Interviewer: The binder covers a strand at the start of a putative acetyltransferase from Actinomycetes, along with the face of a nearby helix.

The target is MRLTLRRWREDDVAPMSEIDADPEVMRWIGDGSVRDLAQTREDVARWERGWDEHGFGLFAVEERASGDLLGFTGLSVPRFLPEILPAVEIGWRLARRSWGQGLATEAARAVLSFAFEDRGLDRVVSVAHVENEASLRVMRRIGMRVALRTVVPDTGVPVVVHDLTSAATADPRATPTSPEAPTPGAQQL

The starting minibinder, 65 residues long, is MTSEERLEELAERFKKAKSKNKKIFIPRNEGIFAFQVDGELLVFNAEYITEESLDEIEKYLKKLE

Folding the sequences together gives this model.
Amino acid sequence: MRLTLRRWREDDVAPMSEIDADPEVMRWIGDGSVRDLAQTREDVARWERGWDEHGFGLFAVEERASGDLLGFTGLSVPRFLPEILPAVEIGWRLARRSWGQGLATEAARAVLSFAFEDRGLDRVVSVAHVENEASLRVMRRIGMRVALRTVVPDTGVPVVVHDLTSAATADPRATPTSPEAPTPGAQQL
Amino acid sequence: MTSEERLEELAERFKKAKSKNKKIFIPRNEGIFAFQVDGELLVFNAEYITEESLDEIEKYLKKLE
Repeated sequence: MRLTLRRWREDDVAPMSEIDADPEVMRWIGDGSVRDLAQTREDVARWERGWDEHGFGLFAVEERASGDLLGFTGLSVPRFLPEILPAVEIGWRLARRSWGQGLATEAARAVLSFAFEDRGLDRVVSVAHVENEASLRVMRRIGMRVALRTVVPDTGVPVVVHDLTSAATADPRATPTSPEAPTPGAQQL
Repeated sequence: MTSEERLEELAERFKKAKSKNKKIFIPRNEGIFAFQVDGELLVFNAEYITEESLDEIEKYLKKLE
């Protein structure tokens, strides 16, 4: 037992800002810019409003043994890519210190169960930069398949869209032998 | 009395206990258990089960029973 997925707290803002200050974490997110404390506070507030608006949202990921914030995983509406709407996106972003331990895969599988069994969603998508191989690998490990290759209209960024339906979760694909779970997150805010 | 068997027993007790404000997600075929308690997901990986983690689940469960 390694993770608690929970709602955000005010005291998450500082540790989340440290995660978002890491250029390796942010490399494939938006324009690749890191974020400061004030921007992170606004992001956390927006992520929590998503819960109020949709009844689902991004969970803060807490390491149970330490109580440390590791980042986020969860569900959002991918407004940055209108061509796939209506859709619900699953995404993740974890601190670099936590990479290589299968934590993104573990958290994402819990979110899939939440999406399909608690929220009654029929389908989720995930969007990543075509070169974000770590995130694409997590998508495949959780049983998602390529659905679309396209370009984000506002930025020109080339992305791969994966999806998964609730009917397909009964027999998830075999996990690759690679032990890697590096920089996650196609989630754009 | 394996840790996996203990986890299965706790999951069945959790299902039976059923508090008014709790939901259970048990995607056992994926090796991950998730219990929703007060809007939080407690995530358990069958490959990383410890007696301390099982004791923690049981502690939560006793509050619901």

How do they meet?

Designer: Every structure and outcome here is computed, with nothing measured. The binder's third strand pairs with the target's strand, L41 and V43 making backbone hydrogen bonds to target L5 and L3. Binder F25, P27 and I32 lie against the target helix that includes E106, R109, S113 and F114. Around the edges, binder N45 hydrogen-bonds to target E106, and binder K23 and E56 form salt bridges with target D118 and R64.

Interviewer: What happens with I32H and Q36H in the binder?

Designer: The variant ranks far lower. On the second strand, I32 rests against target E106 and R109, while Q36 grazes F114 and D118. With both histidines, no reliable pose emerges. A polar ring may be a poor substitute for isoleucine against the carbon stems of those charged side chains, but either mutation could be responsible.

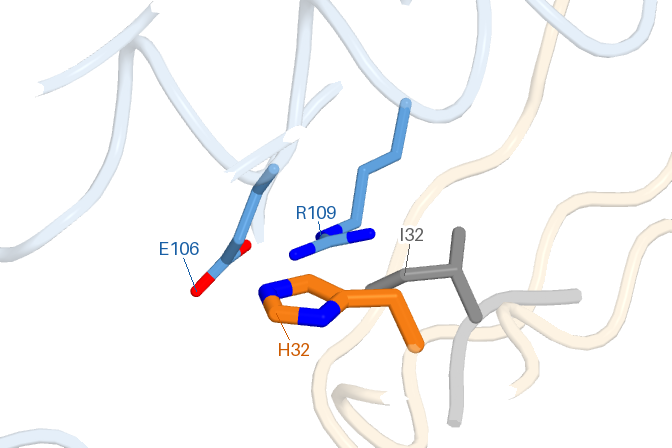
I32H beside target E106 and R109, with the old side chain in gray, the new one in orange and target residues in blue. The close-ups each come from a single predicted structure, whose polar contacts are dashed; the discussion ignores those that don't recur across predictions.

Interviewer: And F25L, L41F and E56W together?

Designer: The modelled interface deteriorates. Originally, binder F25 spreads over target S113, F114, E117 and D118, L41 sits against L5, F59 and F114, and E56 pairs with R64. The variant shrinks one hydrophobic side chain, enlarges another and removes a charge. Its placement is uncertain, so I cannot separate those effects.

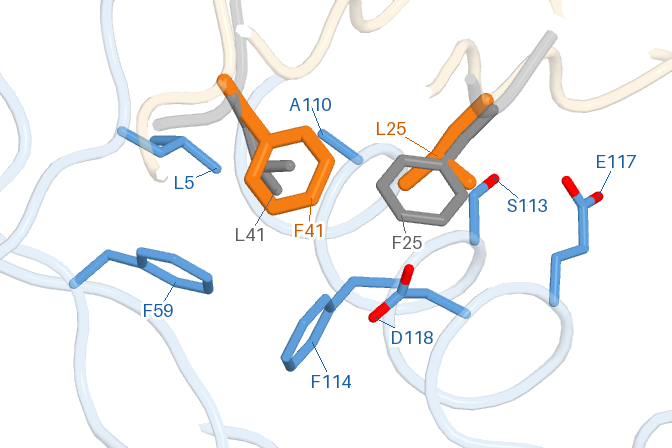
L41F and F25L, with target residues including L5, F59, S113 and F114.

Interviewer: How does N45L with E56D fare?

Designer: It ranks lower, with no dependable pose. Leucine cannot make binder N45's side-chain hydrogen bond to target E106. Aspartate keeps the charge at position 56 on the second helix, but may be too short to reach target R64 well. The starting design remains the incumbent.

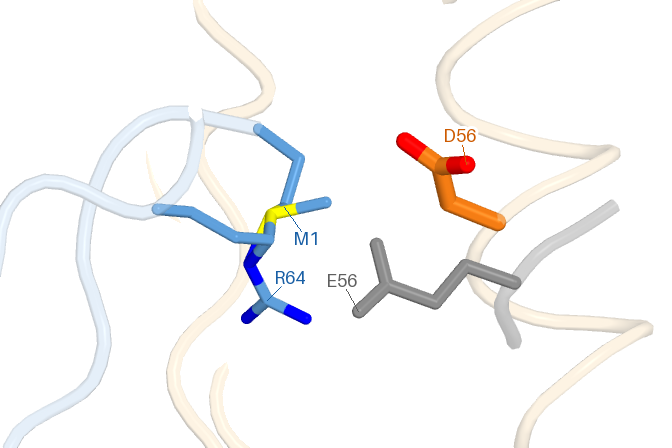
E56D near target M1 and R64, with the variant laid onto the earlier design's pose.

Interviewer: What about K18R, R28K and I57L?

Designer: The modelled interface improves, and all three carry forward. None of these binder positions has a stable target contact beforehand. Afterwards, R18 on the first helix just brushes target E117, while K28 and L57 still have none. The contacts do little to explain the gain.

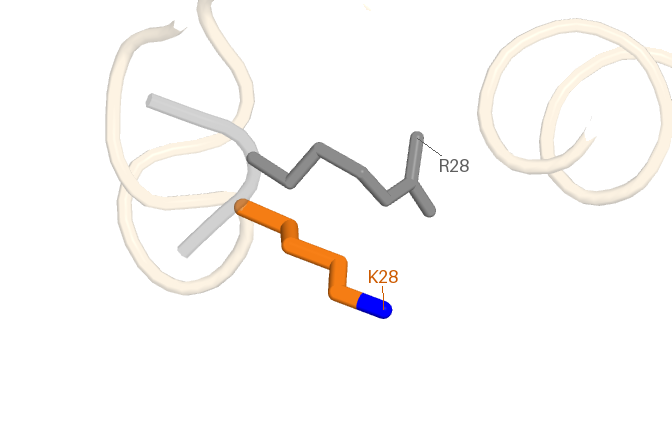
R28K, with no target residue close enough to be drawn.

Interviewer: What do L42A and N45H do?

Designer: They are computed to be strongly unfavorable. In the incumbent, binder L42 leans on target M1 and N45 hydrogen-bonds to E106. Alanine offers less packing surface, and histidine puts its hydrogen-bonding atoms in different places. Either could unsettle the third strand, though the variant cannot be placed reliably enough to tell.

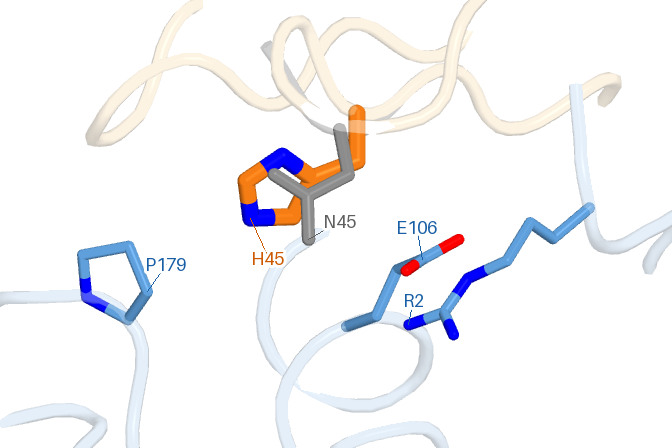
N45H with target R2, E106 and P179.

Interviewer: And E30G alone?

Designer: It ranks higher and becomes the incumbent. Binder E30, in a loop, lies against target R109 and forms a salt bridge with it. G30 instead hydrogen-bonds to R109 through its backbone. My inference is that glycine's flexibility lets the loop present its backbone to the arginine, which suits this spot better than the charge pair.

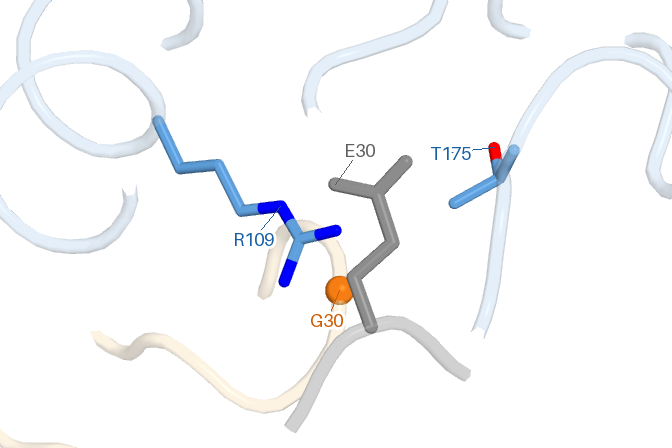
E30G with target R109 and T175.

Interviewer: Where does E40L with F44Q land?

Designer: Far lower in the ranking. Both positions are on the binder's third strand, where E40 rests on target T4 and R6, and F44 now rests on R2. The variant removes a negative charge and an aromatic ring at once. It has no trustworthy pose, and this comparison cannot say which loss matters.

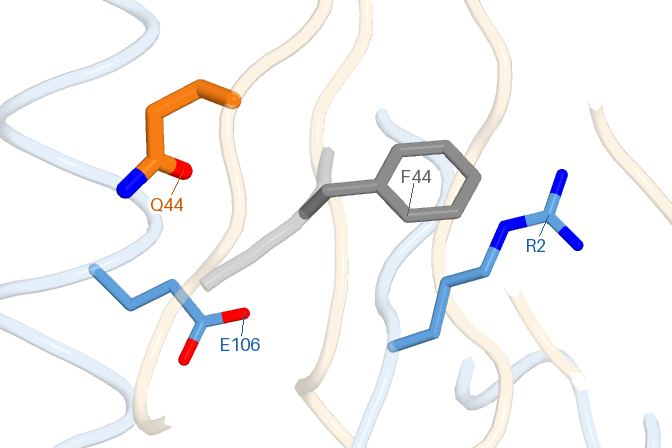
F44Q near target R2 and E106, with the variant laid onto the earlier design's pose.

Interviewer: What does E40L do without F44Q?

Designer: The modelled interface deteriorates sharply, so this mutation is enough to do the damage. Binder L40 still touches target T4 but loses R6. Glutamate's negative charge probably complements that arginine in a way leucine cannot.

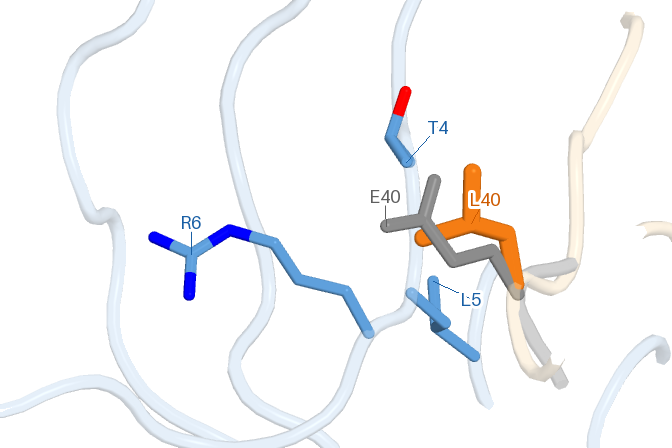
E40L with target T4, L5 and R6.

Interviewer: How about F44Y and E56R?

Designer: That pair ranks much lower, and the pose shifts. Binder position 44 moves from target R2 to M1. Position 56 loses its salt bridge with R64 and only skims A65, plausibly because two arginines repel. Binder K23 gains a salt bridge with target D118, but V43 loses its packing on L3, so the disturbance extends to the paired strands.

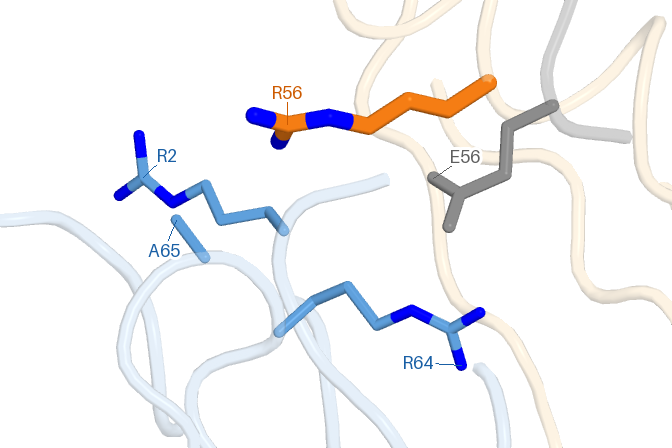
E56R with target R2, R64 and A65.

Interviewer: What is the result of L41Y?

Designer: It is computed to be highly unfavorable. Binder L41 joins the strand pairing and points into the hydrophobic patch of target L5, F59 and F114. With tyrosine, the prediction settles on no convincing arrangement. The ring is probably too bulky there, and its hydroxyl may lack a partner.

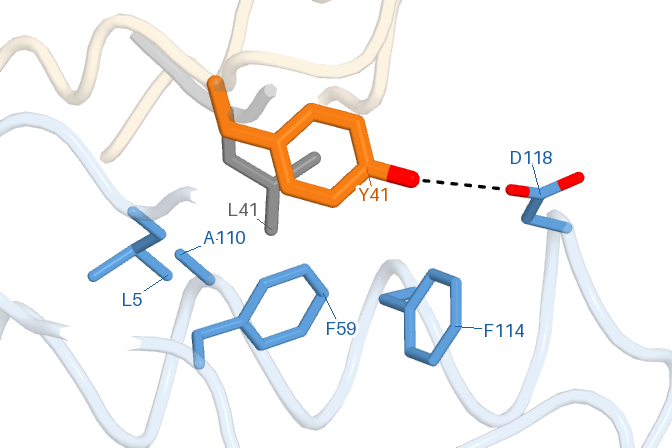
L41Y with target L5, F59, A110, F114 and D118.

Interviewer: And the combination of P27N, N29E and N45D?

Designer: The modelled interface deteriorates. Binder P27 lies on target E117, whereas N27 only grazes R109 and S113. N29 hydrogen-bonds to the backbone of target R109, whereas E29 rests on P172. D45 replaces the hydrogen bond to E106 with a close approach of two negative charges. Repulsion and lost hydrogen bonds seem to outweigh the packing that binder F25 gains on S113 and E117.

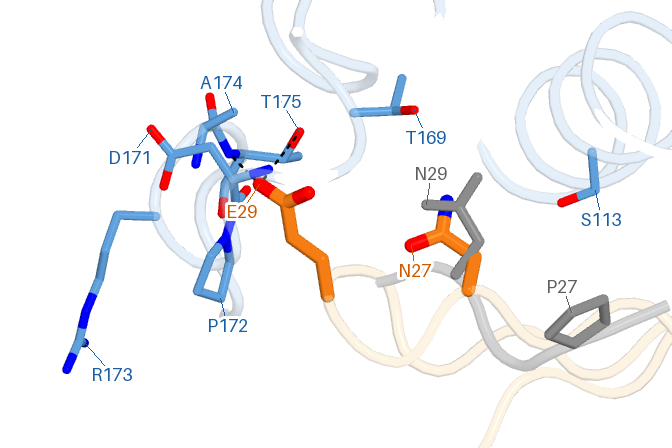
N29E and P27N near target S113, T169 and P172, with the old binder laid onto the new pose.

Interviewer: What comes of P27G with F44Q?

Designer: This variant ranks higher, and both mutations stay. Binder position 27 gives up target E117 for a light touch on S113, while position 44 moves from R2 to M1. Elsewhere, binder N29 gains a hydrogen bond to target R109, I32 reaches A110, and E56 reaches M1. Glycine may let the first strand settle differently, though neither mutation is isolated. F44Q is evidently acceptable in this setting, despite its earlier showing alongside E40L.

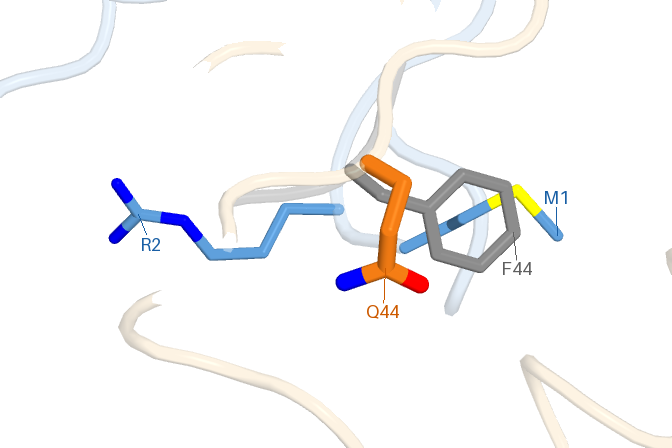
F44Q with target M1 and R2.

Interviewer: How do G27T, L41V and V43M compare?

Designer: They rank far below the incumbent and yield no credible pose. Binder G27 barely meets target S113, but L41 and V43 anchor the strand pairing, with V43 nestled among target L3, L5, E106 and A110. Methionine may be too long for that space, although the threonine and valine could also contribute.

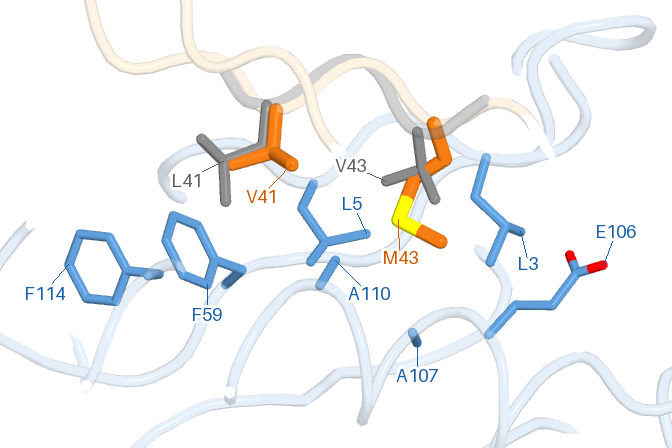
V43M and L41V, with target residues including L3, L5, F59 and A110.

Interviewer: What about N29T, I32Y and V43F?

Designer: The modelled interface deteriorates badly, leaving the binder's position unresolved. In the incumbent, N29 hydrogen-bonds to target R109 and touches L112, while I32 and V43 both contact E106 and A110. Two aromatic rings may crowd that shared stretch of helix, and threonine may not reproduce asparagine's hydrogen bond.

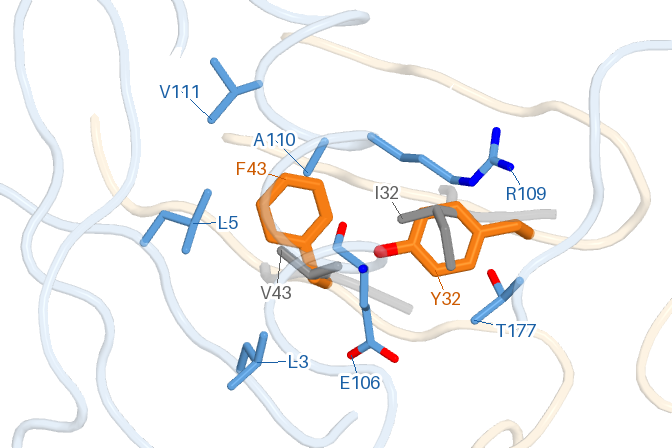
V43F and I32Y near target L3, L5, E106, R109 and A110, with the variant laid onto the earlier design's pose.

Interviewer: And L41V with Y48M?

Designer: The pair is computed to be favorable and gives a new incumbent. Binder V41 keeps the backbone bond to target L5 and the packing on L5 and F59, but no longer reaches F114. M48, in a loop, touches R2 as tyrosine does. Binder F25 gains S113, F114 and E117, while I26 loses S113, I32 loses A110 and N45 loses its packing on E106. Valine suits strands and may leave room for F25, but the methionine could share the credit.

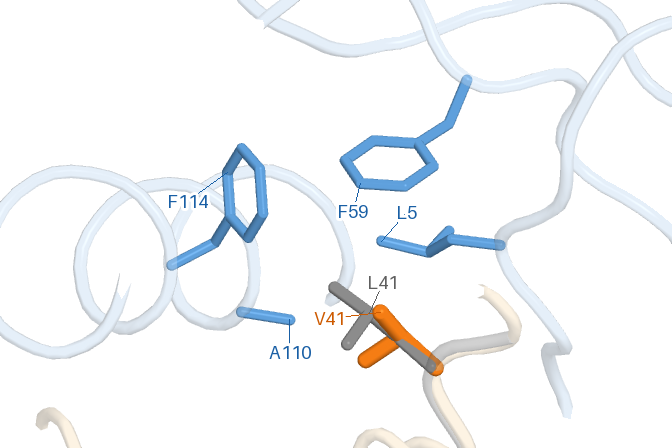
L41V with target L5, F59, A110 and F114.

Interviewer: What happens with I32T and V41L?

Designer: The variant ranks much lower. Binder T32 still touches target E106 and R109, and L41 regains F114. Binder G30 and Q44 gain hydrogen bonds to R109 and M1, but N29 loses its bond to R109 and Q36 loses F114. Since leucine serves at 41 in earlier incumbents, I suspect the smaller, more polar threonine, though the pair cannot establish that.

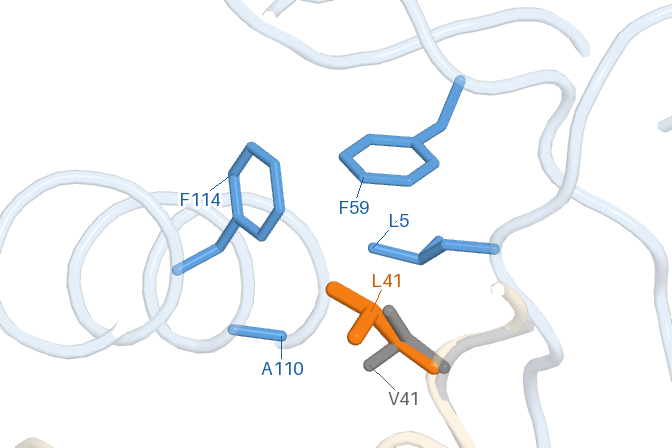
V41L with target L5, F59, A110 and F114.

Interviewer: Which design is best overall?

Designer: The one carrying K18R, P27G, R28K, E30G, L41V, F44Q, Y48M and I57L. It ranks far higher than the start, and its interface is predicted with confidence.

Its sequence is MTSEERLEELAERFKKARSKNKKIFIGKNGGIFAFQVDGEVLVQNAEMITEESLDELEKYLKKLE

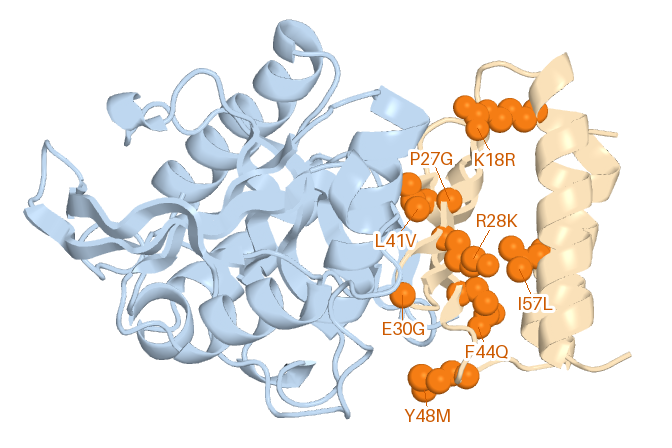
The whole final complex, with the target in pale blue, the binder in pale orange and the side chains that differ from the start as orange spheres.

Interviewer: So what does this target want from a binder?

Designer: The predictions favor a strand paired with target L3 and L5, with compact hydrophobic side chains at binder positions 41 and 43. Against the target helix, the best design keeps aromatic F25 over F114 and aliphatic I32 on E106 and R109. Binder N29 and N45 supply hydrogen bonds to R109 and E106, and glycine is favored over glutamate at 30. At the edges, binder E40 sits beside target R6, E56 pairs with R64, and L42, Q44, S53 and L57 gather around M1.

The clearest things to avoid, each shown by a single mutation, are leucine at 40 and tyrosine at 41. With less certainty, because the mutations come in groups, the predictions also discourage bulk at 43, replacing I32 or N45, and placing like charges opposite target E106 or R64.